# Shaping a nanobody against an ABM domain-containing protein

The target was an ABM domain-containing protein from Bacillota.

Target sequence: MAKTAWIFSYKLRKNVTKEEFIECTQKLHDEVISKAKGFLSWEHYLQDQTWTDFVLWETEEDAKNATTVGQGKEVTEKFYACIQMQTCRALISQLVKQY

Starting nanobody, numbered sequentially along the chain: AVQLQASGGGFVQPGGSLRLSCAASGFDISKYNVGWFRQAPGKEREFVSYIYNASSLSYYEDSVKGRFTISRDNSKNTVYLQMNSLRAEDTATYYCAANWIPDIEEDAFEYWGQGTQVTVSS

Predicted complex (target, then binder):
């Protein structure tokens, strides 16, 4: 099974600061995402107002199963509340080659 | 077999209410985000509403915000669209669709239901 990346891009809601968002993602990482089966890493990138996340998983199955591991948790709710959902674009990509 | 079944459409007067259902069979809808789309005769299909699998948050197209409510009942493997204060311009065939990634573009949806007709007329 190939390693798999979640690749999300989005804009934050206008009243959410960079510092507030990073606080939310730190908690989401520590309490939920880092404990999910197959989690490898999570990186945030920012260009202008567009955030791009790269979240790496051991397998595609691990990546798919992880979409619900935070269900019902406050940290997950706060994370989604920071994002303008209509701006979210998502790719799921498998590793083909690492040089 | 895997399918989504949209139902609950009908004939209603302006100002009335309807509740649409999107029932999943052959898969667990709690693992999916669900969107509603609609298509009026002679028009392109348009986004209506979306509910996440990982949170209680929902998103609505501006023209339905405050009048429509999307909700989820995982024990019945079903998502609902409560439509209140219906208007003639809400007349359309309504479709539900599911995906596991949080992307509302039509091509990001893996499963689509058959449409259910909503007709609002005076």
């Amino acid at each position: 099974m190939a390693k798999t990346a979640w690749i999300f891009s989005y804009k934050l809601r206008k009243n959410v600061t960079k510092e507030e968002f990073i606080e939310c993602t730190q908690k989401l990482h520590d309490e939920v995402i880092s404990k999910a089966k197959g989690f490898l890493s999570w990186e945030h990138y920012l260009q202008d107002q567009t955030w791009t996340d790269f979240v790496l998983w051991e397998t595609e199955e691990d990546a798919k199963n992880a979409t619900t591991v935070g269900q019902g948790k406050e940290v997950t709710e706060k994370f989604y509340a920071c994002i303008q959902m209509q701006t979210c674009r998502a790719l799921i990509s498998q590793l083909v080659k690492q040089y | 077999a895997v399918q989504l079944q949209a139902s609950g459409g009908g004939f209603v007067q302006p100002g009335g209410s309807l509740r649409l259902s999107c029932a999943a069979s052959g898969f667990d809808i709690s693992k999916y985000n669900v969107g509603w789309f609609r298509q009026a005769p002679g028009k392109e299909r348009e986004f209506v509403s979306y509910i996440y699998n990982a949170s209680s948050l929902s998103y609505y197209e501006d023209s339905v915000k405050g009048r429509f409510t999307i909700s989820r009942d995982n024990s019945k493997n079903t998502v609902y669209l409560q439509m209140n204060s219906l208007r003639a311009e809400d007349t359309a065939t309504y479709y539900c669709a599911a995906n596991w990634i949080p992307d509302i573009e039509e091509d990001a949806f893996e499963y689509w239901g058959q449409g259910t007709q909503v007709t609002v007329s005076s």

Nothing was measured at the bench: every structure and every effect on binding was a model's prediction.

## CDR3 and the target's strands

The first variant made the swap I104L in the binder's CDR3, where isoleucine rested against target M85 and Q86. I104L was predicted to be neutral for binding. Leucine only grazed those residues and target C88, which suggested that close packing here mattered little. The starting design remained the parent sequence, the best so far and the basis for the next variant.

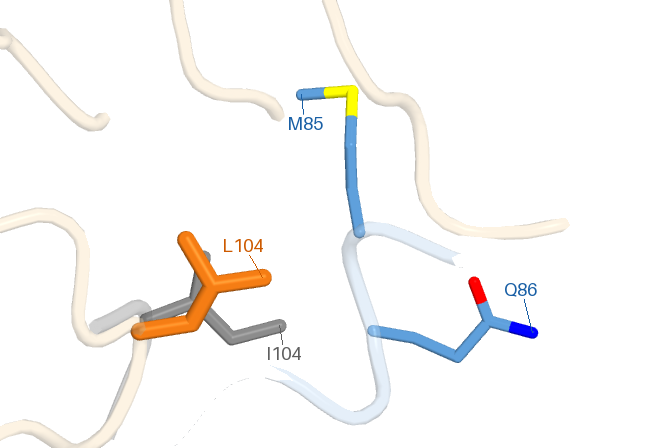
The I104L swap beside target M85 and Q86, with the old side chain in gray, the new one in orange and target residues in blue. Here and below, any dashes link polar atoms that lie close in one sampled model; the text counts only contacts that most of the models share.

I101Y replaced a CDR3 isoleucine that lay on the target's strand residues A90 and I92. What it did in the model was boost binding. Tyrosine kept both contacts and also reached target F8, while the binder's W100 gained packing against target W6 and A63. An aromatic ring probably covered this hydrophobic surface more fully. I101Y joined the parent sequence.

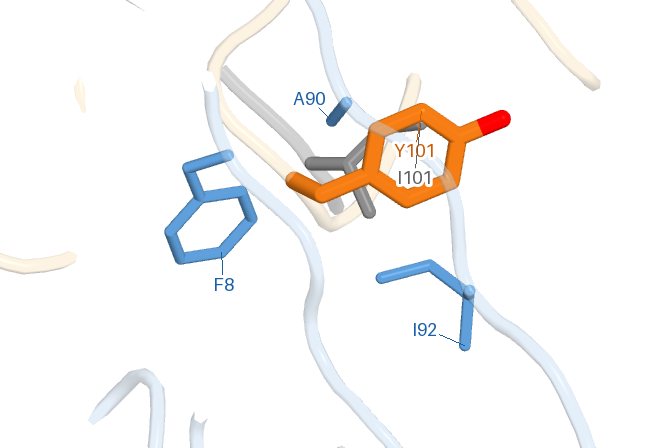
The I101Y swap with target F8, A90 and I92.

Next door, P102F replaced a proline nestled against target F8 and C88. The swap made the nanobody bind worse in the prediction and was dropped. Phenylalanine lay against target Y80, M85 and C88 but no longer F8, and binder D103 lost its salt bridge to target R89. The large ring seemed unable to take proline's place without disturbing the loop.

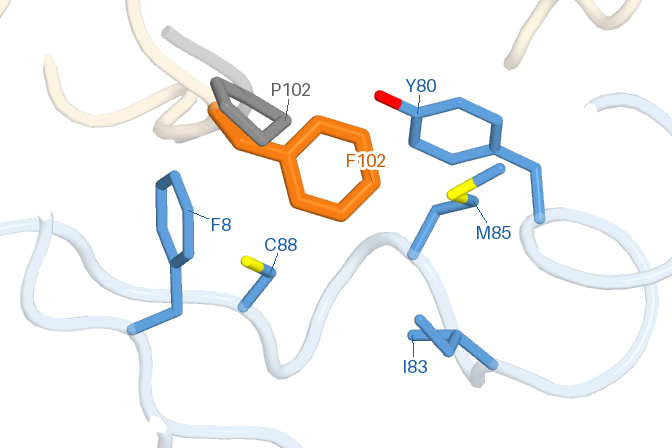
The P102F swap among target F8, Y80, M85 and C88.

## Both loops around target Y80 and M85

In CDR2, Y59P removed a tyrosine that leaned on target M85 and Q86. Incorporating it reduced the predicted affinity, so tyrosine stayed. Proline still touched both residues, and new contacts appeared, including hydrogen bonds from binder S55 to target E77 and from the backbone of binder Y60 to target Q86. However, binder A54 came off target Y80. The contacts alone did not explain the decline, though proline may have strained the backbone.

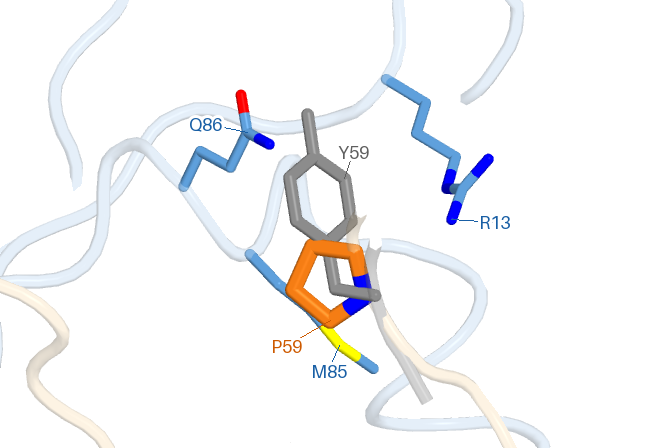
The Y59P swap near target R13, M85 and Q86.

One CDR3 variant combined P102M and D103L. The proline sat on target F8 and C88, while the aspartate formed a salt bridge with target R89 and a hydrogen bond to the backbone of target A90. The predicted call was sharply reduced binding, and the pair was discarded. The model could not place this binder reliably. Losing proline's rigidity, aspartate's polar bonds or both could have been responsible.

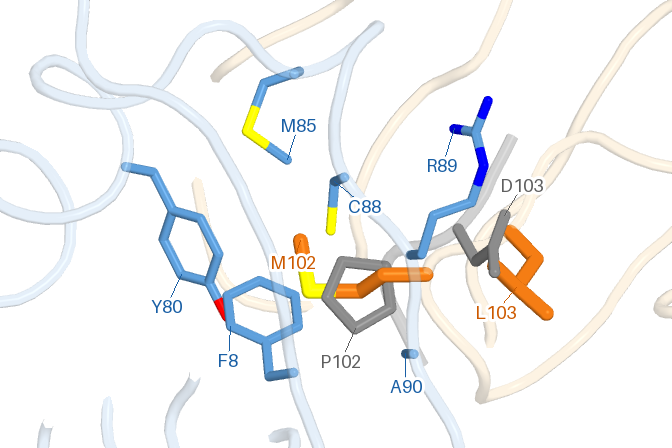
The P102M and D103L swaps with target F8, C88, R89 and A90.

S55G stripped the side chain from a CDR2 serine that touched target Y80. It was computed to be unfavorable for binding and was not kept. Glycine merely brushed target Q71, G72 and E77. The lost packing, or the extra flexibility that glycine gives a loop, was a plausible cause.

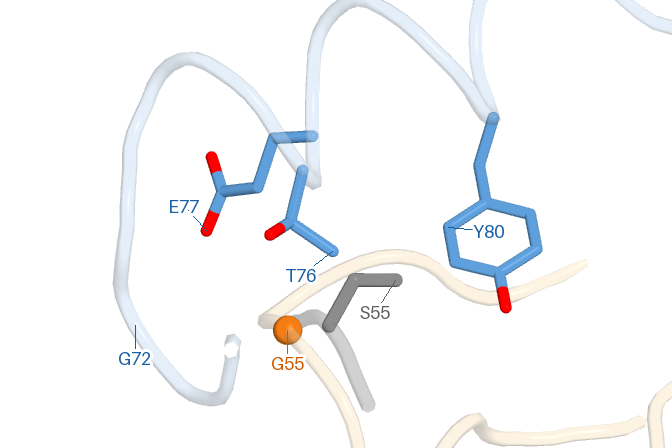
The S55G swap near target G72, T76, E77 and Y80.

S55F put a large ring on the same serine site beside target Y80. Its effect was to cut predicted binding severely, and serine was retained. Phenylalanine lay against target E77 instead, binder A54 lost target Y80, and the salt bridge from binder D103 to target R89 disappeared. The ring apparently could not be accommodated without shifting other parts of the interface.

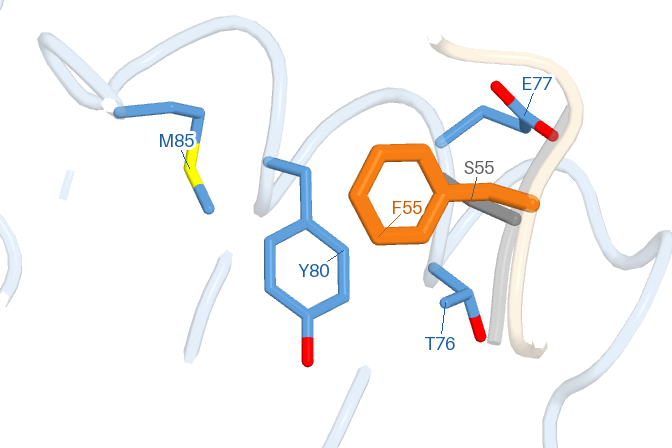
The S55F swap with target T76, E77, Y80 and M85.

## CDR3's hydrophobic contacts

Y101F removed the hydroxyl from the binder tyrosine covering target F8, A90 and I92. As modelled, the nanobody bound about as well as before. Phenylalanine touched target W6, F8, K64, T67 and I92, but binder W100 gave up target W6 and A63, and binder N53 lost its hydrogen bond to T67. The ring thus seemed more important than the hydroxyl. The parent sequence kept tyrosine.

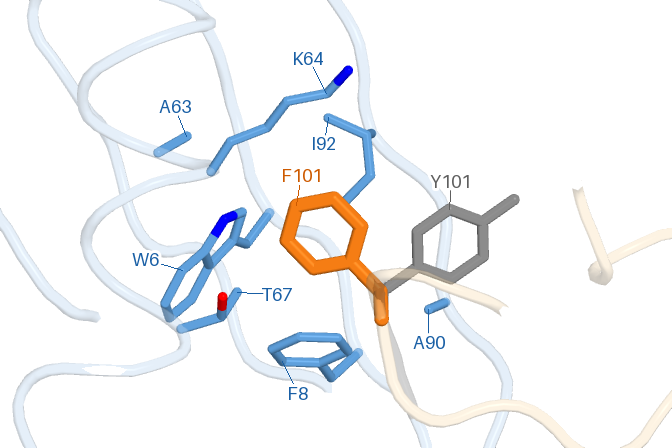
The Y101F swap among target W6, F8, K64, T67, A90 and I92.

I104A shortened the binder isoleucine lying on target M85 and Q86. Incorporating it hardly altered the expected affinity, and the parent sequence stood. Alanine made only glancing contact with target C88, while binder N53 picked up packing against target T68. As with leucine earlier, the side-chain packing at position 104 looked dispensable.

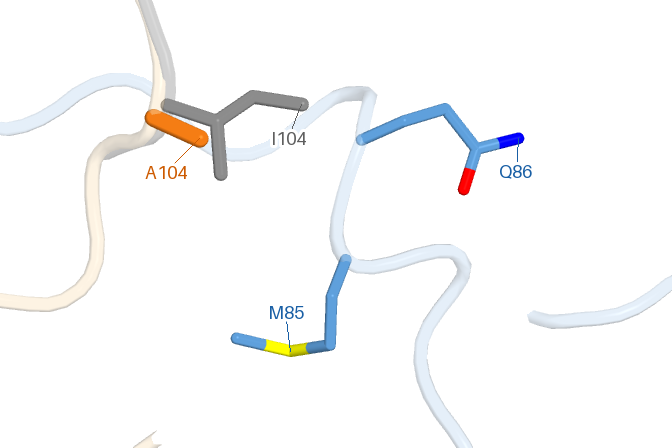
The I104A swap beside target M85 and Q86.

## CDR2 along the target's helices

S56R replaced a binder serine that hydrogen-bonded to target E77 through both backbone and side chain. The prediction was no real change in binding. Arginine preserved the backbone bond, lay along E77 and formed a salt bridge with it. That charge pair may only have repaid the loss of serine's bond and the cost of ordering a long side chain. The swap was not carried forward.

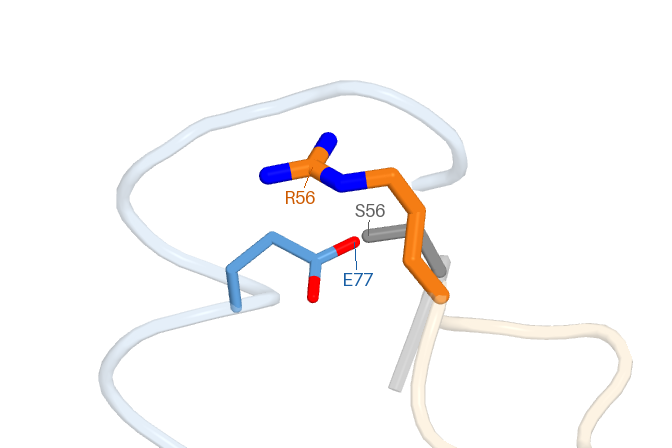
The S56R swap next to target E77.

N53Y changed a binder asparagine that hydrogen-bonded to target T67 and, through its backbone, to target Q71. It was unfavorable for predicted binding and was set aside. Tyrosine kept the Q71 bond, bonded to the backbone of target T67 and T68, and packed against all of them. Yet binder A54 and S55 both left target Y80, so the local gains probably came at the expense of the loop's seating.

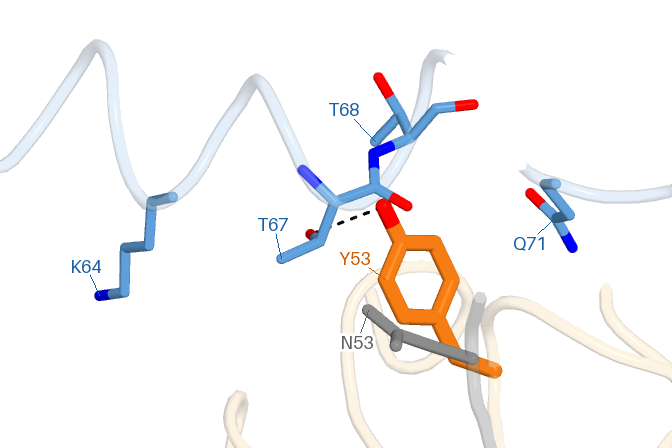
The N53Y swap with target K64, T67, T68 and Q71.

S55R gave a long, positive side chain to the binder position where serine met target Y80. What it did was weaken modelled binding greatly, so it too was dropped. Arginine formed a salt bridge with target E77, but binder S56 lost its backbone bond to that glutamate and binder A54 lost Y80. Together with glycine and phenylalanine, this suggested that position 55 needed a side chain, but a small one.

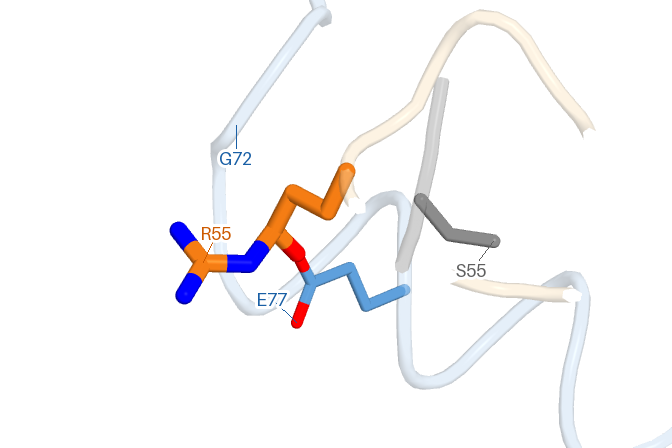
The S55R swap near target G72 and E77, with the old binder superimposed on the new pose.

L57K exchanged a binder leucine resting on target Y80 for lysine. The variant was predicted to bind the target worse, and leucine stayed. Lysine scarcely reached target E77, and binder N53, A54 and W100 lost their respective contacts with target T67, Y80 and W6. A flexible, charged side chain was probably a poor substitute for hydrophobic packing on the aromatic ring.

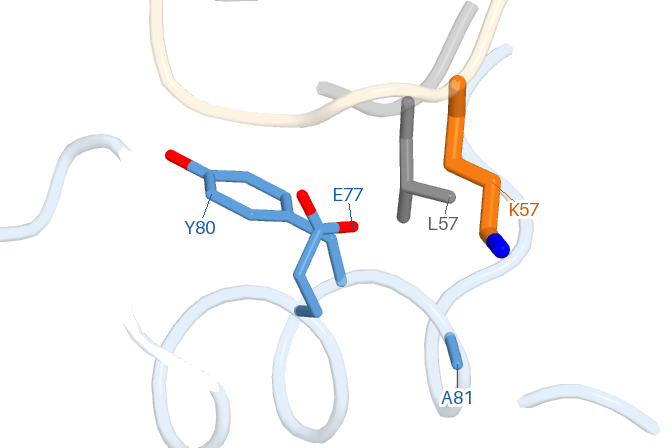
The L57K swap with target E77, Y80 and A81.

## CDR3 and CDR2 across the strands and helices

The next variant paired Y52T in CDR2 with E105W in CDR3. The tyrosine had touched target Y80 and M85, and the glutamate target R89. Incorporating both left the computed affinity about the same, and neither was adopted. Threonine just skimmed M85, tryptophan lay against R89, and binder Y59 lost target Q86. Both swaps may have been harmless, or one may have offset the other.

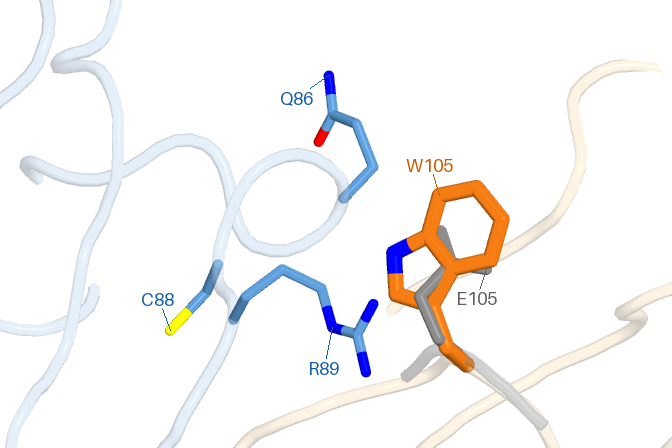
The E105W swap near target Q86, C88 and R89.

P102K put lysine in place of the binder proline seated on target F8 and C88. The predicted call was a steep fall in binding, with no dependable model of the complex. A charge probably suited this nonpolar spot poorly. Since every variant lacking the proline had fared worse, its compact, rigid ring likely mattered as well, and it remained in the parent sequence.

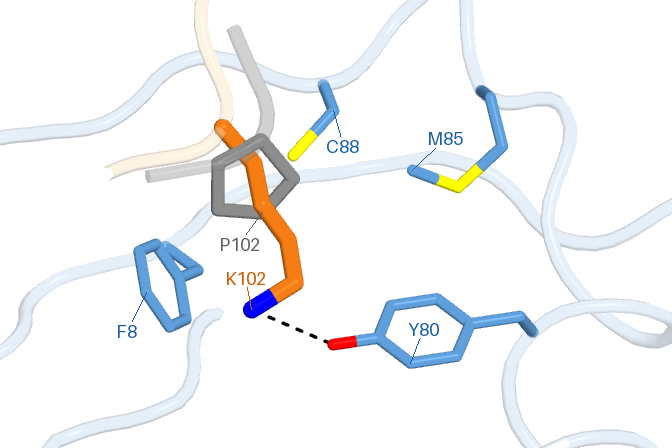
The P102K swap among target F8, Y80, M85 and C88.

Y101W enlarged the binder ring lying over target F8, A90 and I92. It was neutral for binding in the model, so tyrosine stayed. Tryptophan spread across target W6, F8, A63, K64, T67 and I92. Binder W100 lost W6 and A63 but hydrogen-bonded to T67 and the K64 backbone, while binder N53 lost its bond to T67. The neighboring rings seemed to trade the same surface without a net gain.

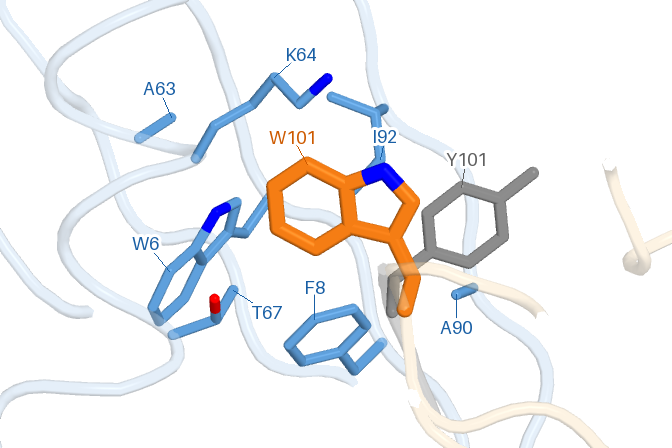
The Y101W swap with target W6, F8, A63, K64, T67 and I92.

W100R replaced the CDR3 tryptophan that contacted target W6, A63, K64, T67 and I92. Its effect was to strengthen predicted binding, and it entered the parent sequence alongside I101Y. Arginine lay along K64 and hydrogen-bonded to that residue's backbone and to T67. Binder Y101 gained target W6 while leaving A90, binder N53 traded its T67 bond for packing on target T68, and binder S55 gained a hydrogen bond to target E77. Arginine probably suited the polar groups of the helix while leaving the aromatic patch to Y101.

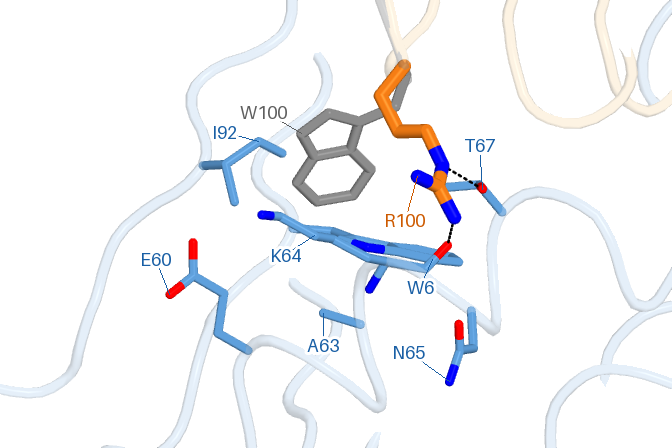
The W100R swap among target W6, A63, K64, T67 and I92.

In CDR2, A54V enlarged an alanine that touched target Y80. The resulting nanobody was expected to bind much as before, and the swap was not kept. Valine held Y80 and added target T68, G70, Q71 and T76, with some rearrangement of nearby binder contacts around target T67 and T68. The contacts did not explain why this broader packing brought no benefit.

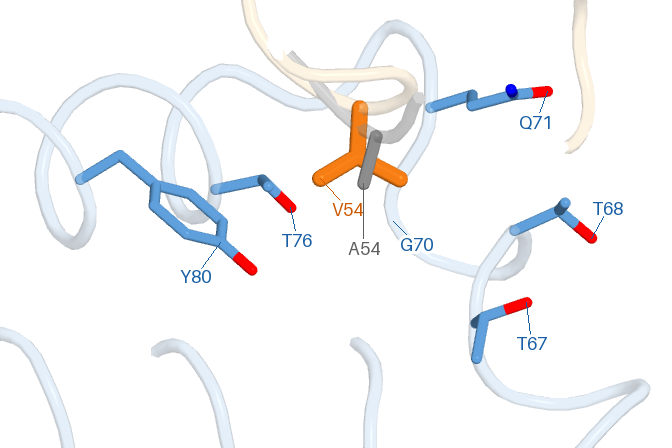
The A54V swap with target T68, G70, Q71, T76 and Y80.

I104M and E105R came together in CDR3, where isoleucine lay on target M85 and Q86 and glutamate formed a salt bridge with target R89. Incorporating the pair boosted predicted affinity, and this variant became the parent sequence. Methionine kept isoleucine's partners, while arginine packed against R89, bringing like charges close together. These contacts did not account for the gain. Methionine might have fitted more comfortably, and arginines can stack despite their charge, but neither swap was tried alone, so neither could be credited.

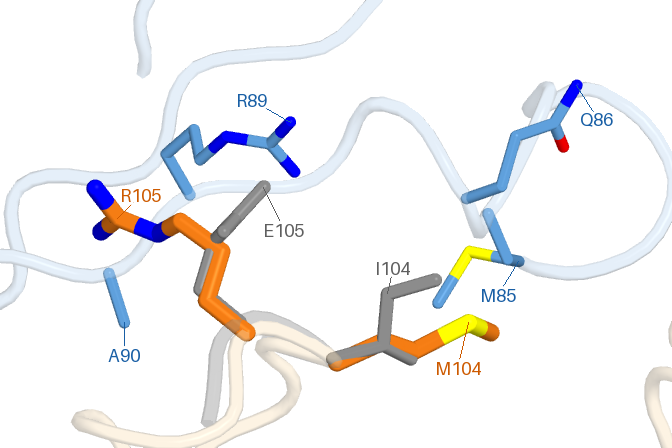
The I104M and E105R swaps with target M85, Q86, R89 and A90.

## The whole interface

The best design carried W100R, I101Y, I104M and E105R, and was predicted to bind far better than the starting nanobody, with a confidently modelled interface.

Final sequence: AVQLQASGGGFVQPGGSLRLSCAASGFDISKYNVGWFRQAPGKEREFVSYIYNASSLSYYEDSVKGRFTISRDNSKNTVYLQMNSLRAEDTATYYCAANRYPDMREDAFEYWGQGTQVTVSS

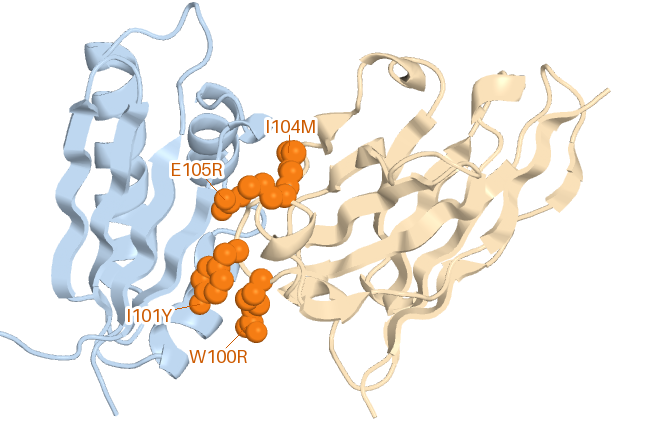
The whole final complex, with the target in pale blue, the binder in pale orange and the side chains changed by W100R, I101Y, I104M and E105R as orange spheres.

In the binder's CDR3, the predictions favored an aromatic residue at 101 over target F8 and I92, with tyrosine, phenylalanine and tryptophan performing alike. They preferred arginine to tryptophan at 100, where it bonded to target K64 and T67, and proline at 102 against target F8 and C88. Binder D103 held target R89 and the A90 backbone, although its contribution was never isolated. Position 104 tolerated both leucine and alanine, and methionine there with arginine at 105 was favored as a pair.

In CDR2, the predictions favored keeping the loop seated on target Y80 and E77, with asparagine at 53, alanine or valine at 54, serine at 55 and a hydrophobic leucine at 57. Serine or arginine served at 56, and tyrosine was preferred to proline at 59. The swaps to avoid were bulk or glycine at 55, a large ring at 53, a charge such as lysine at 57 and loss of the proline at 102. New hydrogen bonds or salt bridges did not improve predicted binding in any variant where binder A54 came away from target Y80.